The target, an Hpt domain-containing protein from Caproicibacterium (possibly one domain of it): MSKLTDLLNVYGADTIPTMERFLQDEEMYLDCLLSFSKDEGFQKLEAALQEKNFSAAFDDAHMLKGVAANLGLTPLYKTICVLVEALRTHDYANCDQQLHDIKIEKVRMEKIILQ

The starting design, a 70-residue minibinder: MPEDLSEEEFREVARKILKFVLEAAKKRGLGTKEIYDFLKFLSKFSKEALDPSDYEIIDEIFEELMEELE

The predicted pose of the binder on its target:
Amino acid sequence: MSKLTDLLNVYGADTIPTMERFLQDEEMYLDCLLSFSKDEGFQKLEAALQEKNFSAAFDDAHMLKGVAANLGLTPLYKTICVLVEALRTHDYANCDQQLHDIKIEKVRMEKIILQ
Amino acid sequence: MPEDLSEEEFREVARKILKFVLEAAKKRGLGTKEIYDFLKFLSKFSKEALDPSDYEIIDEIFEELMEELE
């Protein structure tokens, strides 16, 4: 059992299927995770919500959701799903809290990289 | 798992993931075959099975991004 799989399990990631998707290549997974953590989509999502450009926010959140799913980042994925569903149904009342929840889970994900 | 993706959504997610793989591959000197295998395997997760048209999309994205490596 590797250190990475321990950290993913503690985070709550969907570890086994995710590592299968990455062909058990932990270095590739960590590099992709690092690239995702720096992805402009997070900054774009925040800016779109601040500008009340909800169409752009939906597109940004939807992309982040797809990437989080492929990386097996279940806690982050779930927070993004909440925002995507709200935007899809034009329910904008809680976008600030929904973005806050996303940021919390992003920080928890980033701790995997720092280990 | 994920909702049904339109062709455009499938293409965009696959492109994003391949860019991450490409950056990692440059660091490690991985070959084109390995990069292509990652893209196909990751894109397969978005669907139960890939159609011939899905492989065409993957090939297009792969060629576009591999030109950047050259």
């Amino acid at each position: 059992m590797s250190k990475l799989t321990d950290l993913l399990n503690v985070y709550g990631a969907d570890t086994i299927p995710t590592m299968e998707r990455f062909l058990q290549d932990e270095e590739m997974y960590l590099d992709c995770l690092l690239s995702f953590s720096k992805d402009e989509g997070f900054q774009k999502l925040e800016a779109a919500l601040q500008e009340k450009n909800f169409s752009a926010a939906f597109d940004d959140a939807h992309m982040l959701k797809g990437v989080a799913a492929n990386l097996g980042l279940t806690p982050l994925y779930k927070t993004i799903c909440v925002l995507v569903e709200a935007l899809r149904t034009h329910d904008y009342a809680n976008c600030d809290q929904q973005l806050h929840d996303i940021k919390i889970e992003k920080v928890r994900m980033e701790k995997i990289i720092l280990q | 798992m994920p909702e049904d993706l339109s062709e455009e959504e499938f293409r965009e997610v696959a492109r994003k993931i391949l860019k991450f793989v490409l950056e990692a591959a440059k660091k490690r000197g991985l070959g084109t075959k390995e990069i292509y295998d990652f893209l196909k395997f990751l894109s397969k997760f978005s669907k139960e099975a890939l159609d011939p048209s899905d492989y065409e999309i993957i090939d297009e994205i792969f060629e576009e991004l591999m030109e950047e490596l050259e």

The site was largely helical. The binder's first helix lay across the target's Met28, Cys32, Phe36, Met63 and Gly66, with salt bridges to Asp25, Glu27, Asp31 and Asp39. Its second helix covered the target's Glu20 to Leu23, and its N-terminal loop reached Lys65.

All structures and binding outcomes here were computed, and none was measured in an assay. Each mutant of the binder was compared with the reference, the best design up to that point.

## Mutant 1

Leu5→Tyr + Ser46→Gln raised predicted affinity, and this mutant became the reference. In the binder's loop, Leu5 had only grazed the target's His62. Tyr5 packed against His62, Lys65 and Gly66 and hydrogen-bonded to the backbone of His62 and Gly66, while neighboring Asp4 gained salt bridges to the target's Lys65 and Arg88. Position 46 made no lasting contact, so tyrosine was the likelier contributor, though it was not tested alone.

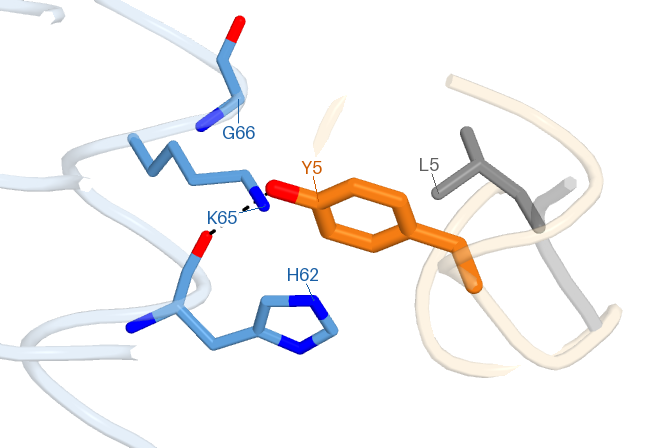
Leu5→Tyr beside His62, Lys65 and Gly66, with the old side chain gray, the new one orange and target residues blue. Dashes in these pictures mark polar contacts in a single prediction; the text goes by what most predictions agree on, which may be fewer bonds.

## Mutant 2

Phe20→Trp + Arg28→Lys left predicted binding about the same, and the reference stood. Both positions lie in the first helix. Trp20 kept the target's Ser35, Phe36 and Asp39 but exchanged Cys32 for Val67. Lys28 retained the salt bridge to the target's Asp25 and lost the one to Glu27.

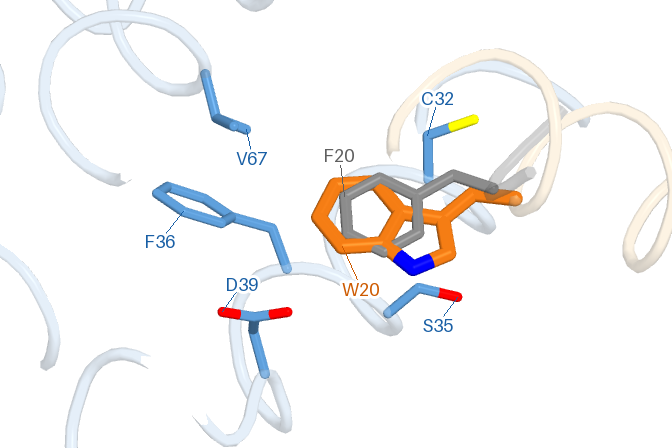
Phe20→Trp with the target's Cys32, Ser35, Phe36, Asp39 and Val67.

## Mutant 3

With Ala24→His + Phe38→Ile, computed binding went down, and both were dropped. His24 gained a hydrogen bond to the target's Ser35 but left Asp31. In the second helix, Ile38 held the target's Phe22 and Leu23 without reaching Asp25 and Met28 as phenylalanine had. Lost aromatic coverage or crowding at position 24 could have been responsible.

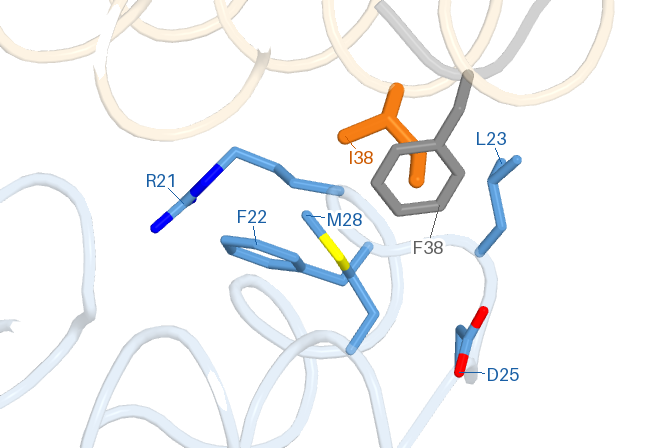
Phe38→Ile with the target's Arg21, Phe22, Leu23, Asp25 and Met28.

## Mutant 4

Predicted binding was far weaker for Phe20→Val + Ala24→Glu, which was discarded. The mutant could not be placed reliably on the target, so only the old contacts offered clues. Valine probably left unfilled the space against the target's Cys32 and Phe36, and glutamate would have brought a negative charge close to Asp31.

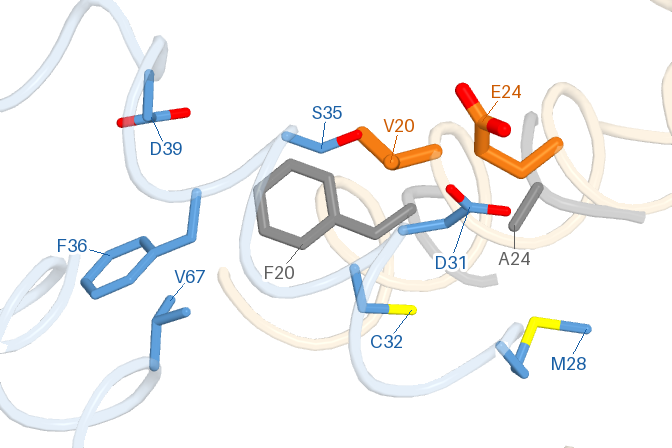
Phe20→Val + Ala24→Glu laid onto the earlier pose, with the target's Met28, Asp31, Cys32, Ser35, Phe36, Asp39 and Val67.

## Mutant 5

Asp4→Trp + Ala25→Met was computed to be unfavorable and was not kept. Trp4 merely brushed the target's His62, giving up aspartate's backbone hydrogen bond there and its salt bridges to Lys65 and Arg88. Those losses apparently outweighed any relief of repulsion from the target's Glu85. Met25, like alanine, hardly met the target's Met28.

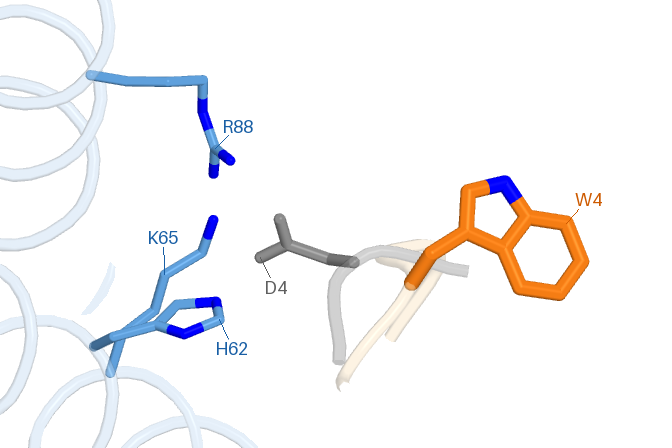
Asp4→Trp with the target's His62, Lys65 and Arg88.

## Mutant 6

Phe20→Trp + Phe38→Trp made no appreciable difference to predicted affinity, so the reference stayed. Trp20 again traded the target's Cys32 for Val67, and Trp38 covered the same Phe22, Leu23, Asp25 and Met28 as before. Both sites seemed to accept a larger ring.

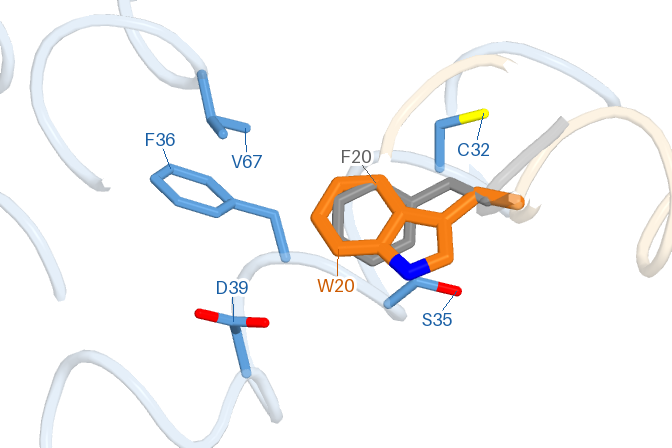
Phe20→Trp with the target's Cys32, Ser35, Phe36, Asp39 and Val67.

## Mutant 7

Computed binding fell sharply with Ile17→Lys + Leu42→Val, and the pair was rejected. No dependable model of the complex emerged. Ile17 had rested on the target's Val67 and Asn70, and Leu42 on Arg21. Burying a lysine could have been costly, as could shortening residue 42 to a branched side chain less suited to helices.

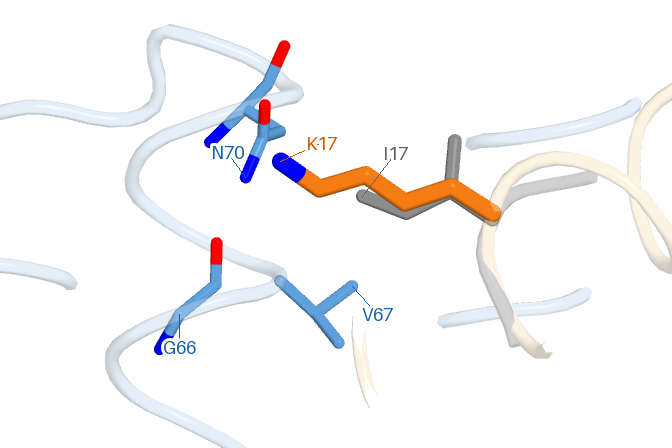
Ile17→Lys laid onto the earlier pose, with the target's Gly66, Val67 and Asn70.

## Mutant 8

Phe20→Trp + Phe41→Lys gave stronger predicted binding and became the reference. Trp20 reached the target's Val67 as before. Lys41 nearly lost the contact that phenylalanine had made with the target's Leu23, which the binder's Leu42 took up. Earlier Trp20 mutants had been neutral, pointing to Lys41 or the combination, but the contacts did not explain the gain.

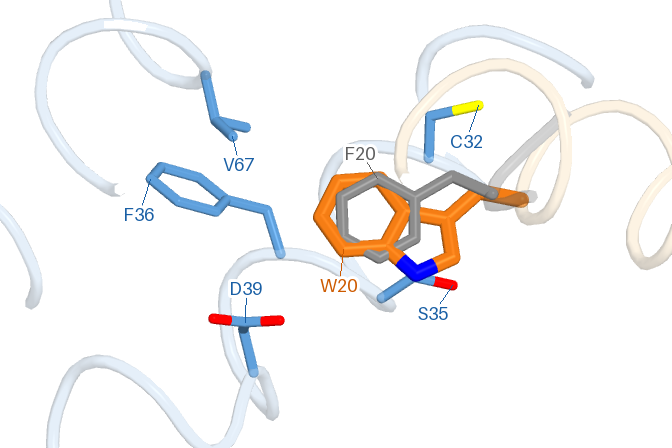
Phe20→Trp with the target's Cys32, Ser35, Phe36, Asp39 and Val67.

## Mutant 9

Predicted affinity was much lower after Trp20→Asn + Phe45→Asn, and neither was retained. The binder sat in a different pose. Asn20 only skimmed the target's Ser35, while Asn45 left Glu20 and Leu23 and hydrogen-bonded to Asn70 and the Ala69 backbone. As in mutant 4, a large loss accompanied removal of the ring at position 20, suggesting that it anchored the first helix.

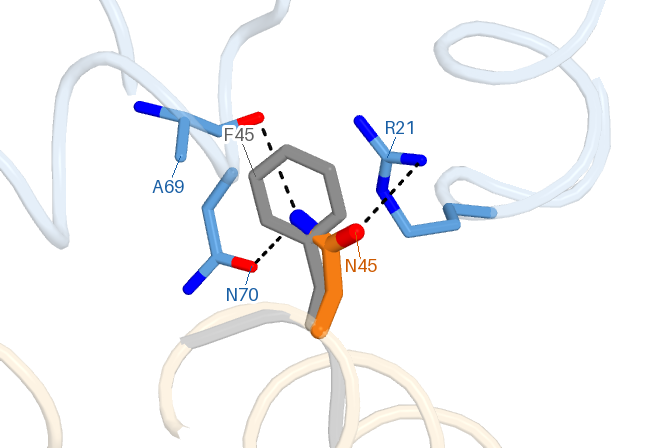
Phe45→Asn, with the old binder laid onto the new pose, beside the target's Arg21, Ala69 and Asn70.

## Mutant 10

Arg28→Tyr + Phe45→Asp weakened predicted binding and was set aside. Tyr28 hydrogen-bonded to the target's Asp31 but forfeited the salt bridges to Asp25 and Glu27, on an acidic edge that should suit a positive charge. Asp45 lost its packing on the target's Glu20, Arg21 and Leu23. Either mutation could have carried the cost.

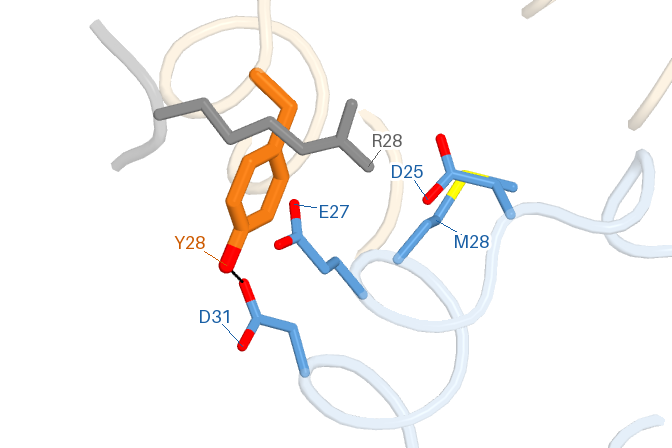
Arg28→Tyr with the target's Asp25, Glu27, Met28 and Asp31.

## Mutant 11

Computed binding went up with Met1→Pro + Phe38→Tyr, making this the reference. Phe38 had by then packed only on the target's Met28. Tyr38 added Leu23 and a hydrogen bond to Asp25, as suits a hydroxyl-bearing ring where nonpolar surface meets a carboxylate. Pro1 had no persistent contact, so Tyr38 was the more plausible, but unproven, cause.

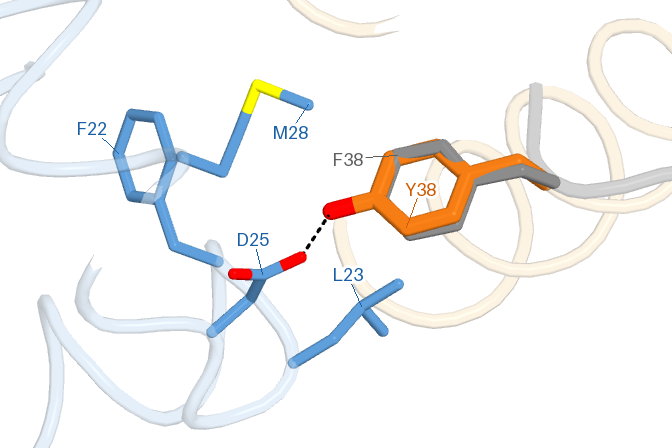
Phe38→Tyr with the target's Phe22, Leu23, Asp25 and Met28.

## Mutant 12

For Lys41→Glu + Ala49→Ile, predicted affinity was essentially unchanged, and the reference remained. Glu41 lay against the target's Leu23 just as lysine now did, suggesting that the sign of this charge mattered little. Ile49 newly packed on the target's Arg21, but the binder's Gln46 lost its hydrogen bond to that residue's backbone.

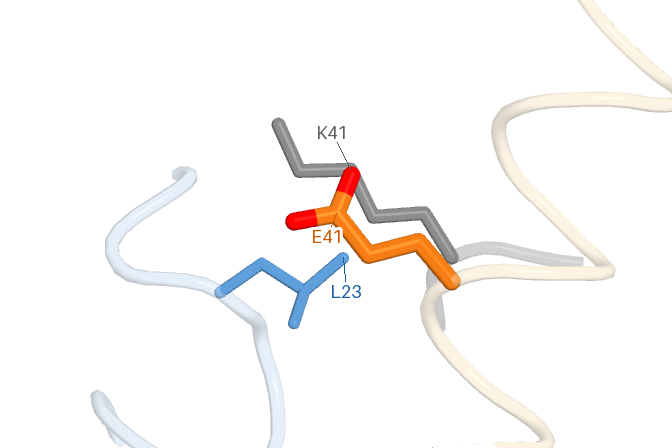
Lys41→Glu beside the target's Leu23.

## Mutant 13

Leu42→Phe alone was computed to be favorable and was carried forward. Both side chains packed on the target's Phe22 and Leu23, and a few contacts elsewhere disappeared, so new partners did not account for the gain. The larger, flatter ring may have filled this hydrophobic patch more completely.

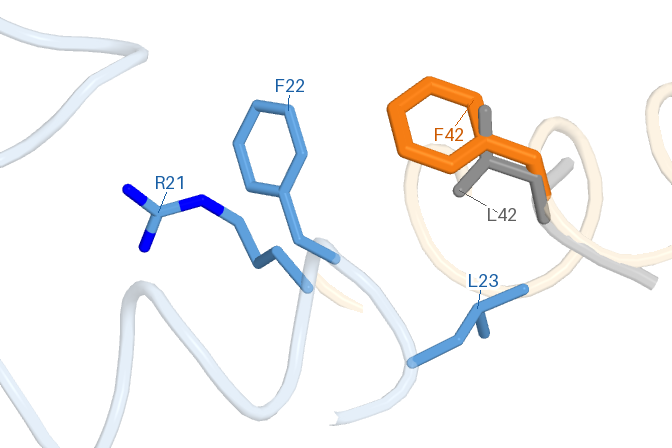
Leu42→Phe with the target's Arg21, Phe22 and Leu23.

## Mutant 14

Ile17→Val had no clear effect on computed binding and was not adopted. Valine packed on the target's Asn70 as isoleucine had, with some contacts reshuffled elsewhere. The position evidently tolerated a slightly smaller nonpolar side chain.

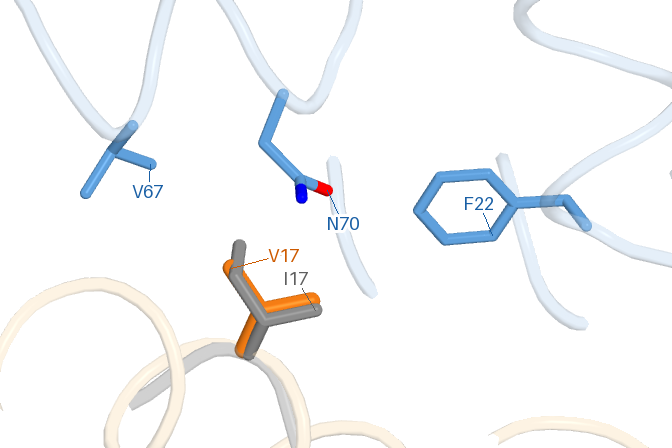
Ile17→Val with the target's Phe22, Val67 and Asn70.

## Mutant 15

Predicted affinity was lower with Lys16→Tyr, so lysine stayed. Tyr16 extended the first helix's packing from the target's Asp39 to Met63 and Val67, but could not form the salt bridge to Asp39. This single mutation suggested that the charge pair was worth more than the extra packing.

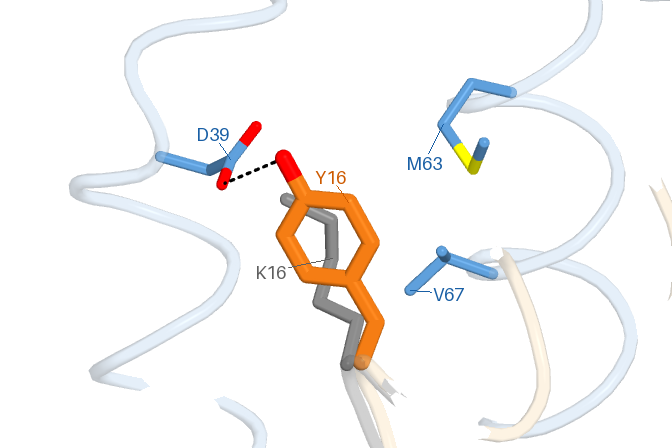
Lys16→Tyr with the target's Asp39, Met63 and Val67.

## Mutant 16

Pro2→Tyr + Ala25→Leu strengthened predicted binding and became the reference. Where proline had made no stable contact, Tyr2 lay on the target's Gly66 and hydrogen-bonded to its backbone, which glycine leaves accessible. Leu25 packed on the target's Met28, which alanine had scarcely reached. Either could have contributed, and the gain came despite the binder's Lys27 losing its salt bridge to the target's Asp31.

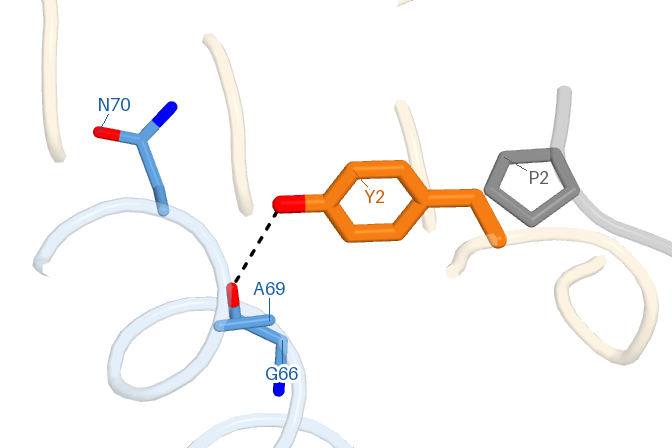
Pro2→Tyr with the target's Gly66, Ala69 and Asn70.

## Mutant 17

Computed binding held roughly level with Phe45→Ala + Ala49→Gly, leaving the reference in place. Ala45 kept the target's Arg21 but lost Leu23, and Gly49 gave up only a marginal contact with Arg21. This end of the second helix appeared to need little bulk.

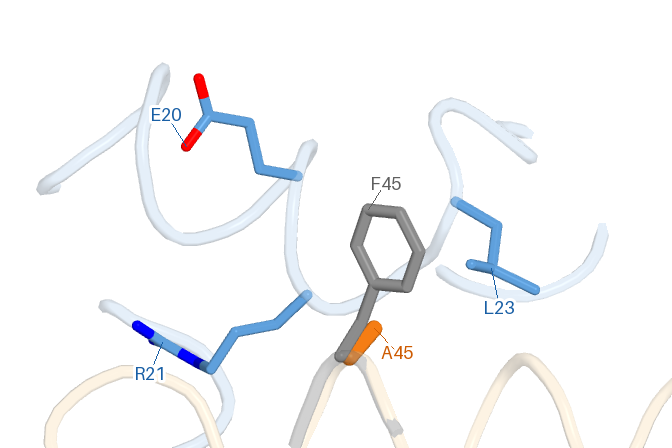
Phe45→Ala with the target's Glu20, Arg21 and Leu23.

## Mutant 18

Phe45→Ala by itself left predicted affinity about where it was and was not taken up. Alanine again kept only the target's Arg21, so the ring seemed dispensable in this design. That shifted suspicion in mutants 9 and 10 toward positions 20 and 28, although a polar residue at 45 might have had its own cost.

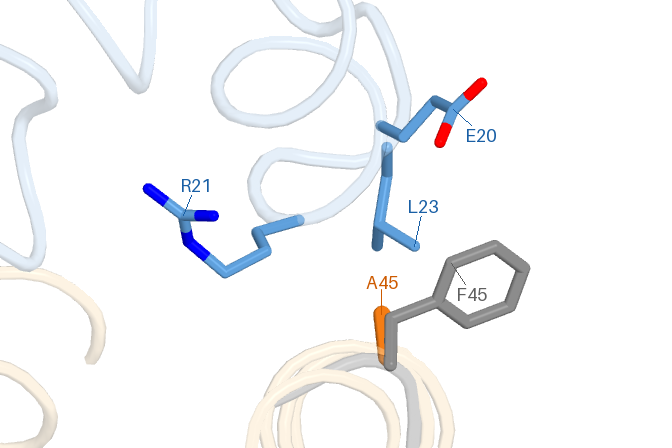
Phe45→Ala with the target's Glu20, Arg21 and Leu23.

## The overall best design

Mutant 16 ranked highest, with far stronger predicted binding than the start and a confidently modelled interface. It carried Met1→Pro + Pro2→Tyr + Leu5→Tyr + Phe20→Trp + Ala25→Leu + Phe38→Tyr + Phe41→Lys + Leu42→Phe + Ser46→Gln.

Its sequence: PYEDYSEEEFREVARKILKWVLEALKKRGLGTKEIYDYLKKFSKFQKEALDPSDYEIIDEIFEELMEELE

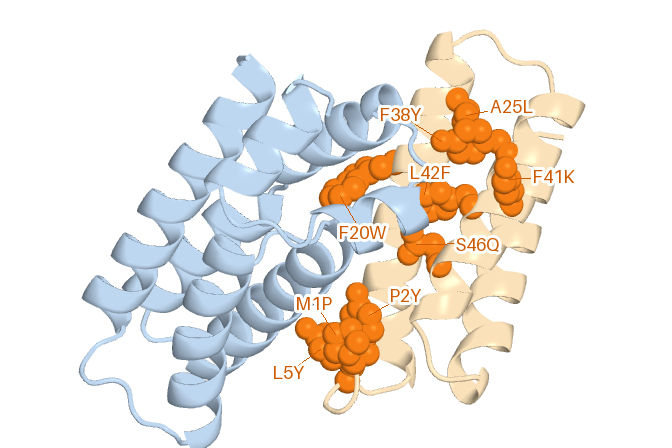
The final complex, with the target pale blue, the binder pale orange and side chains that differ from the start as orange spheres.

## What this target wants

The predictions favored aromatic side chains in three regions. Binder position 20 took phenylalanine or tryptophan against the target's Phe36 and its neighbors. Tyr38 and Phe42 covered the target's Phe22, Leu23 and Met28, with Tyr38 also hydrogen-bonding to Asp25. Tyr2 and Tyr5 used the accessible backbone at the target's Gly66. Of these, only Phe42 was shown to help in isolation.

Around this packing, the predictions favored complementary charge: the binder's Lys16 against the target's Asp39, a basic residue at 28 against Asp25, and Asp4 against Lys65 and Arg88. The preferred designs also kept isoleucine or valine at binder position 17 and alanine at 24, and the best had leucine at 25. Positions 41, 45 and 49 were more permissive.

The clearest thing to avoid was exchanging a salt bridge for a ring, which accompanied weaker predicted binding at binder positions 4, 16 and 28. Paired mutations also argued against a small side chain at 20, lysine at 17, histidine or glutamate at 24, and smaller aliphatic residues at 38 or 42, though their separate effects remained unresolved.